Q: The target is a K structural protein from Streptomyces, possibly just one domain of it, with this sequence: MSAPSAHPRHGRRFGVDIQPITSTETVTADRAWLMNLHGSGMNTTITLDVTKFTSGTHYVAASGPLMPYHRFKSGLPLGRLTASGLYAPYKADATDGSEVLAGLLATETTFNPTTTKVAAALLVHGQVKTAKLPVALTVPAAEDRTDSIVFTA

The starting binder is a 120-residue nanobody: EVQLVESGGGLVQAGGSLRLSCAASGFTISKARTTWYRQAPGKEREWVAAINRKGIINYADSVKGRFTISRDNSKNTVYLQMNSLKPEDTAVYYCNVVTLLNRGDFEDYWGQGTQVTVSS

Predicted starting complex, target first:
């Protein structure tokens, strides 16, 4: 009685081997700004600094018991704050790290109104309609952004 | 190898001035954001002033009007001119440089710090 166990194991993979799980139906529901799904499943997990975002501009505020959570809009342009490593709205004239466009908020994200930090997904690759973004974006020069997102009007 | 060397600290009377330097080697300082931080004993590190790649400058409220950040690209150096110094400005001052890497990542570098002591 023998078991075939002579195969070498090469199971060392790191988290960059991500398969797309997003369907066309999911994209059209919440992400009109996203033109295609190629590479969209390769999102990076990040943490948002909620204190840097503004109700109305970046998120829809909670409204009563039937809508008890704030809701970030998908497609928000984001930059990474150097001091904290947290993410905030992209601001071209900042000096805190948010002046570099790191990516877009990949999905609509709900959070408790009392929360100051929120886990989220950062889209760093794809084709994007800038006119469909939830806030106006003047696309920065390549040296001020990731070059893995293609922006179109 | 990237190196940042702060200099220009020292002991000064209140109301006096000092000019700190952050000299970079191993990369081009004009292609990065440079930030001055300070840390007093027993306190958390405090952001002071920053200059980004485009030359946009911001200051902490506590130093506006007294401190001036500038960059000399020919010397690959960022300066912090500190005027009207107060005892509350006493700290170790650090420069921090951030460069963009691929895919929205970045790499940051810190100097060793330079001591500023303001006597009353």
């Amino acid at each position: 009685m023998s078991a075939p166990s002579a195969h070498p194991r090469h199971g060392r993979r790191f988290g960059v081997d991500i398969q797309p799980i997003t369907s066309t139906e999911t994209v059209t529901a919440d992400r009109a700004w996203l033109m295609n799904l190629h590479g969209s499943g390769m999102n990076t997990t990040i943490t948002l600094d909620v204190t840097k975002f503004t109700s109305g501009t970046h998120y829809v505020a909670a409204s009563g018991p039937l809508m008890p959570y704030h809701r970030f809009k998908s497609g928000l342009p984001l930059g990474r704050l150097t001091a904290s490593g947290l993410y905030a709205p992209y601001k071209a004239d900042a000096t805190d790290g948010s002046e570099v466009l790191a990516g877009l908020l990949a999905t609509e994200t709900t959070f408790n109104p009392t929360t100051t930090k929120v886990a989220a997904a950062l889209l760093v690759h794809g084709q994007v309609k800038t006119a469909k973004l939830p806030v106006a974006l003047t696309v920065p020069a390549a040296e001020d952004r990731t070059d893995s997102i293609v922006f179109t009007a | 190898e990237v190196q940042l060397v702060e200099s220009g600290g020292g002991l000064v009377q209140a109301g006096g001035s000092l000019r700190l330097s952050c000299a970079a080697s191993g990369f081009t300082i004009s292609k990065a954001r440079t930030t001055w931080y300070r840390q007093a004993p027993g306190k958390e590190r405090e952001w002071v002033a920053a200059i980004n790649r485009k030359g946009i400058i911001n200051y902490a409220d506590s130093v506006k009007g007294r401190f001036t950040i500038s960059r000399d690209n020919s010397k690959n150096t960022v300066y912090l001119q500190m005027n009207s110094l107060k005892p509350e400005d006493t700290a170790v001052y650090y420069c921090n440089v951030v460069t963009l890497l691929n895919r929205g990542d970045f790499e940051d570098y810190w100097g060793q710090g330079t001591q500023v002591t303001v006597s009353s």

Where do they meet?

A: On target loops, chiefly Thr82, the stretch from Tyr90 to Val100, and the stretch from Pro140 to Thr146. The site is rich in acidic side chains and threonines, and the nanobody faces it with all three CDRs. Numbering runs sequentially along each chain, not by an antibody scheme. All the structures and changes in binding here are computed, and none is measured.

Q: Each step mutates the parent sequence, meaning the best design so far. What happens when the binder's arginine 33, in CDR1, goes to lysine?

A: The mutant is predicted to bind more weakly. Arg33 hydrogen-bonds to the target's Thr82 and the backbone of Thr95, packs against Thr95, and forms a salt bridge with Glu99. Lysine keeps the charge, but its single amino group probably cannot reach as many partners as arginine's broad guanidinium. The mutant has no reliable pose, so its own contacts are unknown.

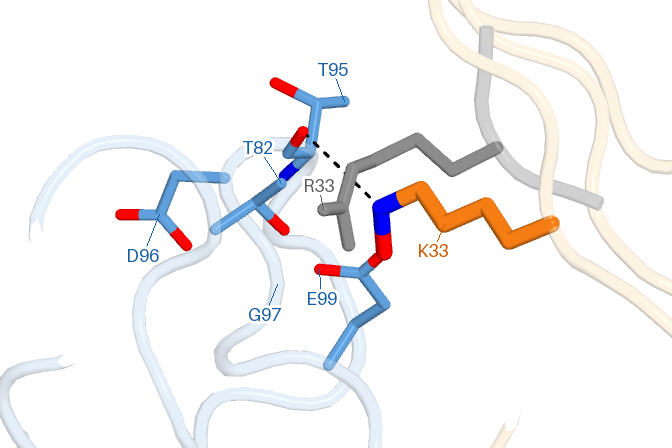
Arginine 33 to lysine near Thr82, Thr95 and Glu99, with the old side chain gray, the new one orange and target residues blue. The close-ups each come from a single predicted structure, whose polar contacts are dashed; a bond that most other predictions lack is treated as absent in the text.

Q: And valine 98 to isoleucine, in CDR3?

A: Computed binding goes down. Val98 rests against the target's Thr82, while the mutant cannot be placed with confidence. Isoleucine is only one carbon larger, so the fit there may already be snug.

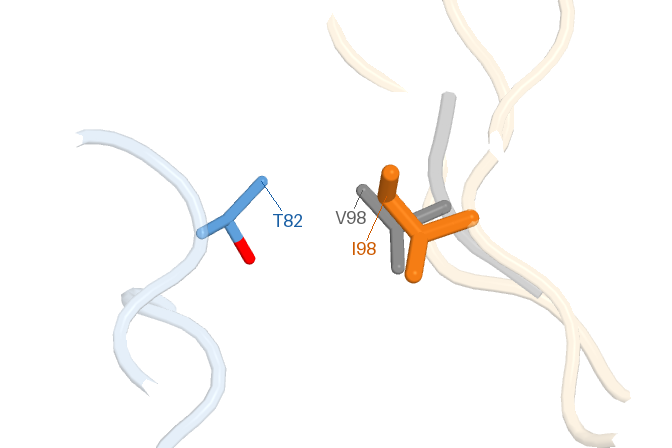
Valine 98 to isoleucine, beside the target's Thr82.

Q: What about isoleucine 56 to aspartate, in CDR2?

A: That is expected to hurt. Ile56 packs against the target's Asp93 and Thr95. The mutant's pose is uncertain, but aspartate would replace a nonpolar surface with a negative charge next to Asp93, making repulsion a likely cause.

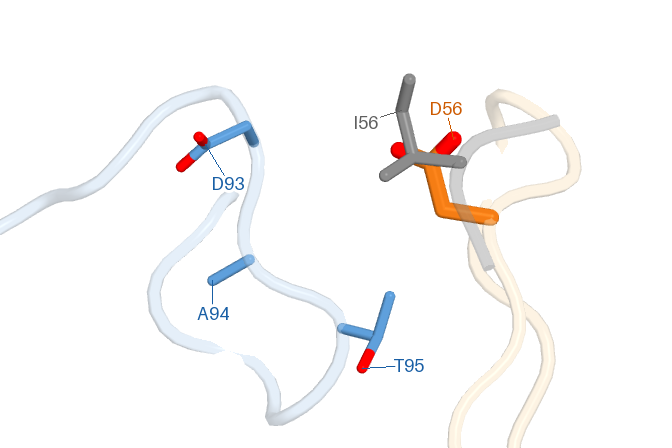
Isoleucine 56 to aspartate, with the target's Asp93, Ala94 and Thr95.

Q: What comes of lysine 54 to arginine in CDR2, together with phenylalanine 106 to leucine in CDR3?

A: The pair is predicted to stabilize the complex, and both enter the parent sequence. Lys54 makes a salt bridge with the target's Asp144, whereas Arg54 lies against Ala92 and hydrogen-bonds to its backbone. Phe106 touches the target's Arg80, but Leu106 has no consistent partner. The new backbone bond is a plausible benefit, though neither mutation is tried alone, so neither can take the credit.

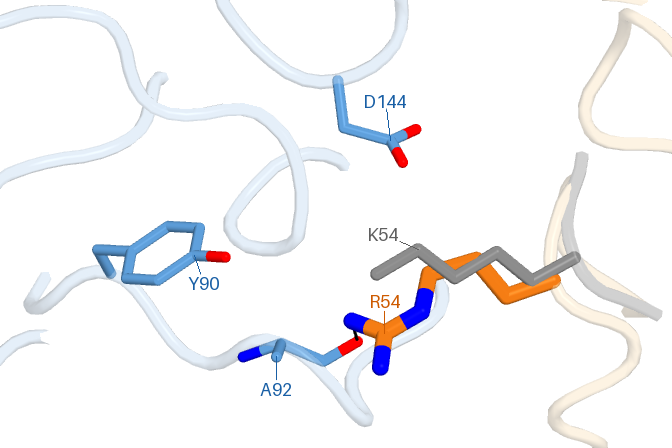
Lysine 54 to arginine, with the target's Tyr90, Ala92 and Asp144.

Q: Suppose leucine 106 then goes to serine?

A: Computed binding is essentially unchanged, and Leu106 stays. Neither side chain keeps a lasting contact with the target, which may be why a small polar residue does about as well as a nonpolar one.

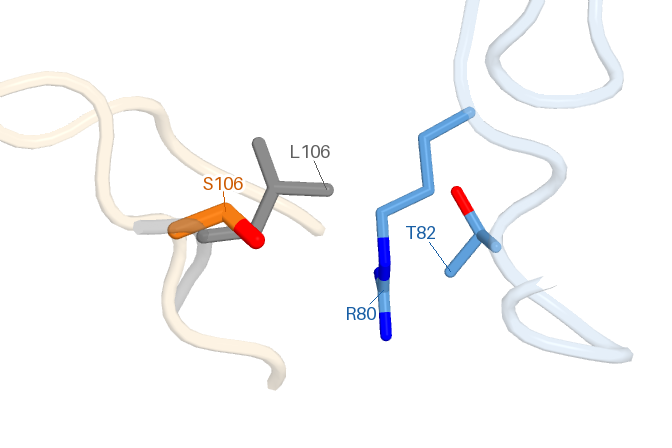
Leucine 106 to serine, with the target's Arg80 and Thr82.

Q: How about leucine 100 to tyrosine with arginine 103 to isoleucine, both in CDR3?

A: Together they make no real difference to predicted binding, and neither is kept. In the parent sequence, Leu100 lies against the target's Glu143, and Arg103 only grazes Asp147 and Ser148. In the mutant, Tyr100 meets the target's Val100 and Thr146, and Ile103 also touches Thr146. One set of contacts may simply substitute for another, or the two mutations may cancel.

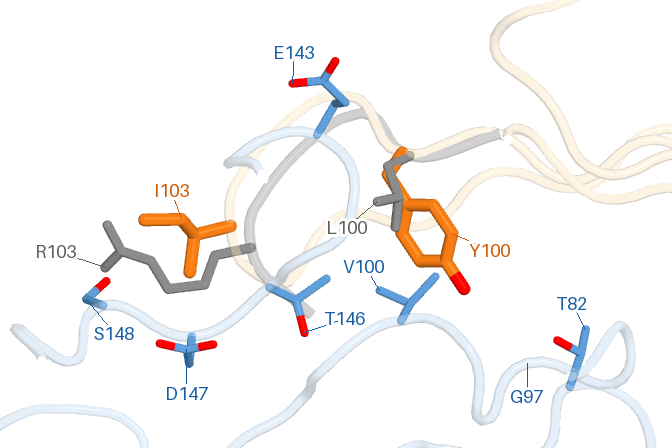
Leucine 100 to tyrosine and arginine 103 to isoleucine, with target residues including Val100, Glu143, Thr146 and Asp147.

Q: Back in CDR2, what does asparagine 58 to valine do?

A: It is predicted to destabilize the complex severely. Asn58 both packs against the target's Thr95 and hydrogen-bonds to it. No dependable pose emerges for the mutant, but valine's side chain cannot form hydrogen bonds, and that loss could account for the drop.

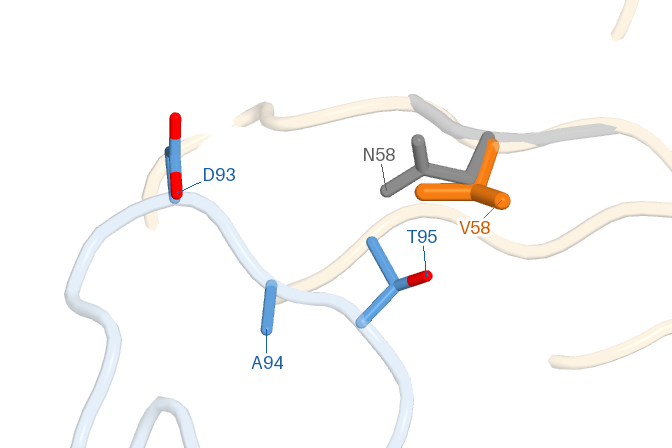
Asparagine 58 to valine, laid onto the earlier design's pose beside the target's Asp93, Ala94 and Thr95.

Q: And arginine 54 to tyrosine?

A: Computed binding falls sharply. Arg54 contacts the target's Ala92 and bonds to its backbone, while the tyrosine mutant's position is unresolved. A stiff, neutral ring probably suits this acidic neighborhood less than a flexible, positive side chain, which both lysine and arginine provide.

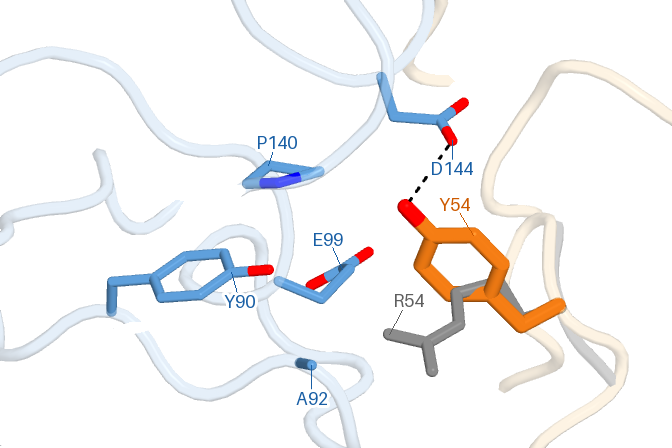
Arginine 54 to tyrosine, with the target's Tyr90, Ala92, Glu99, Pro140 and Asp144.

Q: What if arginine 33 goes to serine?

A: The mutant is predicted to bind far more weakly, and it has no trustworthy pose. Serine is uncharged and much too short to span the target's Thr82, Thr95 and Glu99 as Arg33 does. It presumably gives up the salt bridge along with most of the hydrogen bonding and packing.

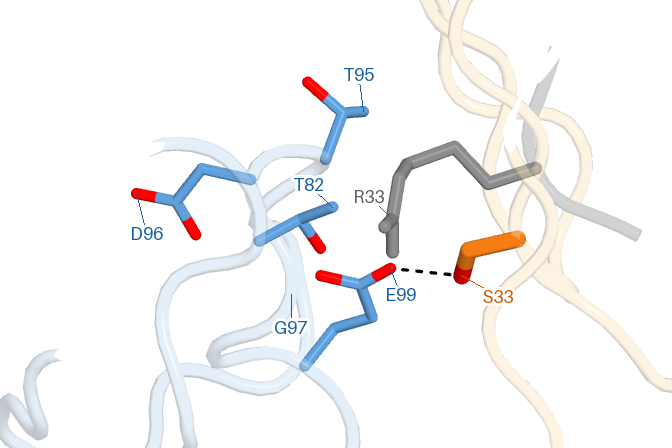
Arginine 33 to serine, with target residues including Thr82, Thr95 and Glu99.

Q: And arginine 33 to leucine?

A: This is expected to hurt, and the arrangement of the complex is again uncertain. Leucine offers some bulk for packing but nothing polar for the target's Thr82, Thr95 backbone or Glu99. Taken with lysine and serine, it suggests that neither charge nor bulk is enough, and that the position needs arginine's combination of reach, charge and several hydrogen-bond donors.

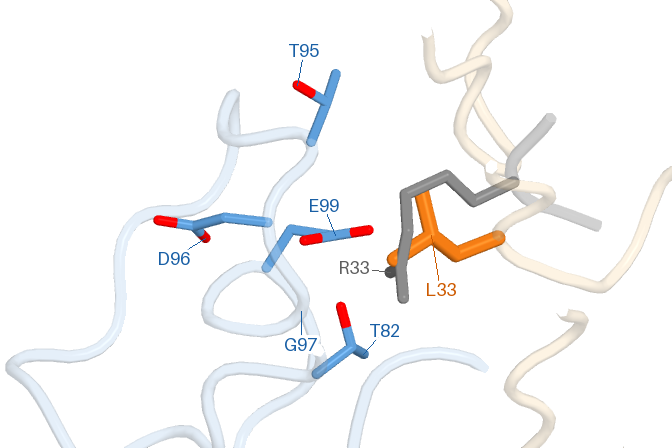
Arginine 33 to leucine, shown against the target's Thr82, Thr95 and Glu99 and their neighbors.

Q: What does asparagine 58 to phenylalanine give?

A: A large drop in computed binding, with no well-defined pose. Like valine, phenylalanine cannot reproduce the hydrogen bond from Asn58 to the target's Thr95. Since a small and a large nonpolar residue both fare so poorly, the missing polar group is a likelier explanation than size alone.

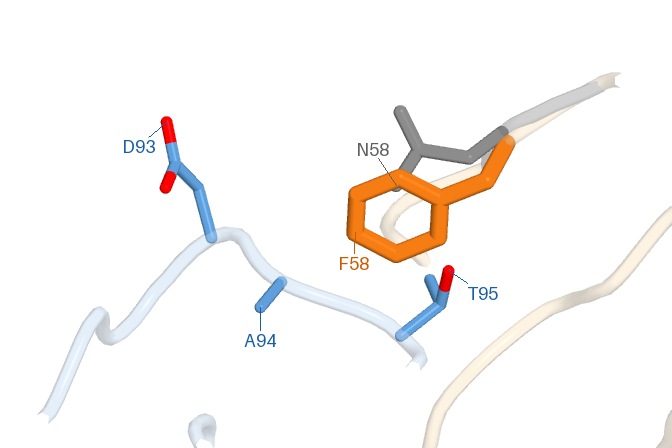
Asparagine 58 to phenylalanine, overlaid on the earlier design's pose with the target's Asp93, Ala94 and Thr95.

Q: How does alanine 50 to proline, at the start of CDR2, fare?

A: It is predicted to destabilize the complex. The methyl group of Ala50 sits against the target's Thr95. Proline adds a ring and removes a backbone hydrogen-bond donor, so it might crowd Thr95 or distort the binder's strand. Without a reliable pose, these cannot be told apart.

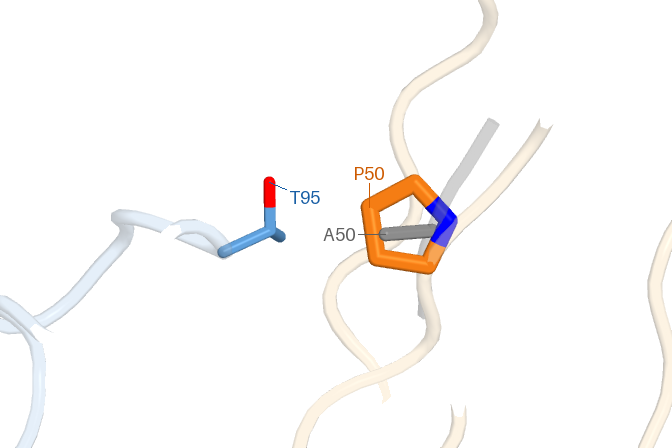
Alanine 50 to proline, next to the target's Thr95.

Q: And arginine 103 to asparagine, in CDR3?

A: Computed binding goes down, and the mutant's placement is unclear. Arg103 only brushes the target's Asp147 and Ser148, so its contacts do little to explain this. Longer-range attraction to the acidic surface could contribute, yet the earlier double mutant with Ile103 loses that charge with no net cost.

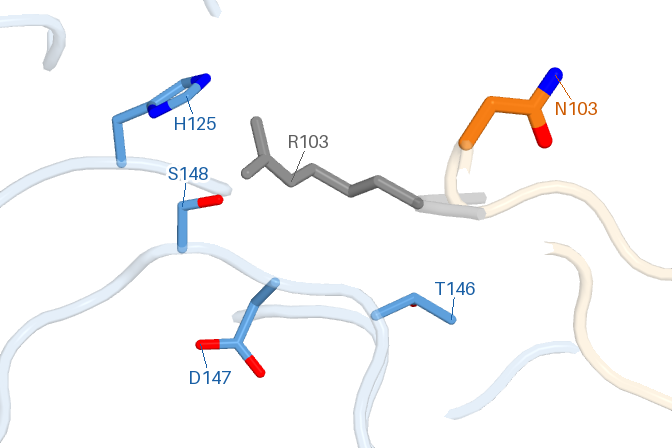
Arginine 103 to asparagine, set onto the earlier design's pose with the target's His125, Thr146, Asp147 and Ser148.

Q: What about leucine 100 to methionine?

A: This mutant is predicted to bind more tightly and becomes the parent sequence. Met100 packs against the target's Glu143, just as Leu100 does, and the binder's Leu106 gains a contact with Thr146. The flexible, unbranched methionine may let CDR3 settle more closely onto the target, though the contacts leave the cause open.

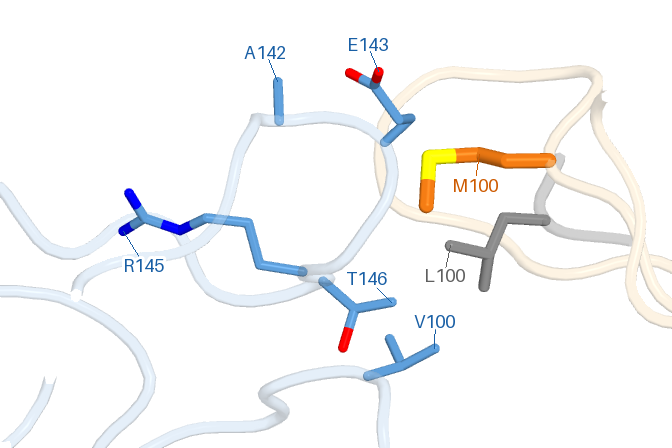
Leucine 100 to methionine, with the target's Val100, Ala142, Glu143, Arg145 and Thr146.

Q: And isoleucine 56 to tyrosine?

A: It is expected to help, and Tyr56 is carried forward. In the parent sequence, Ile56 now touches only the target's Asp93, whereas Tyr56 covers both Ala92 and Asp93. A broad ring probably offers this loop more packing surface, without the negative charge that aspartate brings.

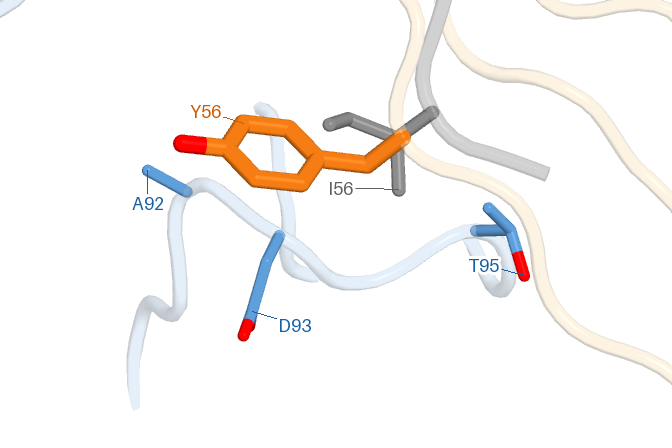
Isoleucine 56 to tyrosine, with the target's Ala92, Asp93 and Thr95.

Q: What happens with asparagine 102 to leucine, in CDR3?

A: Predicted binding holds about level, so Asn102 remains. Neither residue makes a persistent contact with the target, and added nonpolar surface presumably gains little with nothing to pack against.

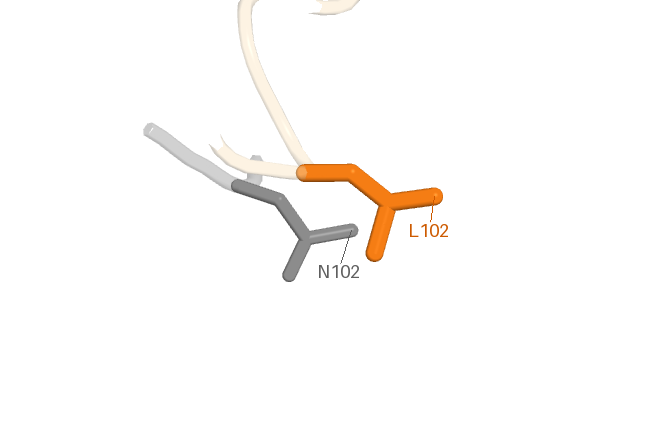
Asparagine 102 to leucine, with no target residue near enough to be drawn.

Q: Which design comes out best overall?

A: The one combining lysine 54 to arginine, isoleucine 56 to tyrosine, leucine 100 to methionine and phenylalanine 106 to leucine. It is predicted to bind far more tightly than the starting nanobody, and its interface is modelled with confidence. Its sequence is: EVQLVESGGGLVQAGGSLRLSCAASGFTISKARTTWYRQAPGKEREWVAAINRRGYINYADSVKGRFTISRDNSKNTVYLQMNSLKPEDTAVYYCNVVTMLNRGDLEDYWGQGTQVTVSS

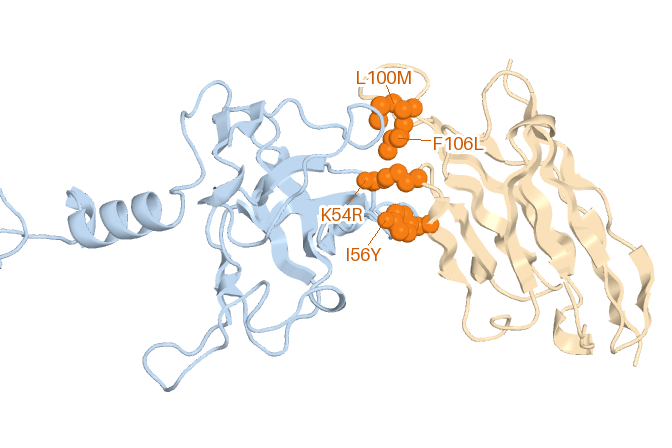
The whole final complex, with the target pale blue, the binder pale orange and the side chains that differ from the start as orange spheres.

Q: So what does this target want from a binder?

A: The predictions favor a close polar fit around the target's Thr95, which the binder's Arg33, Ala50, Asn52 and Asn58 all touch. Position 33 does best with arginine, linking Thr82, Thr95 and Glu99. Position 58 favors asparagine, which in the final model hydrogen-bonds to Thr95 and the backbone of Asp93. Asn52 bonds to the backbone of Ala92 and Ala94, though it is never varied.

Positive charge appears to suit the target's Asp144, which forms salt bridges with the binder's Arg54 and untested Arg53 in the final model. There Arg54 also hydrogen-bonds to Tyr90 and the backbone of Glu99. Around these polar contacts, the predictions favor uncharged packing: tyrosine at binder position 56 over Ala92 and Asp93, and methionine at 100 against Glu143. Positions 102 and 106 tolerate the swaps tried, although 106 is not retested once it touches Thr146.

The predictions argue against replacing Arg33, even with lysine, and against nonpolar residues at 58, tyrosine at 54 or negative charge at 56. They also favor keeping the compact Ala50 and Val98 over proline and isoleucine, and Arg103 over asparagine.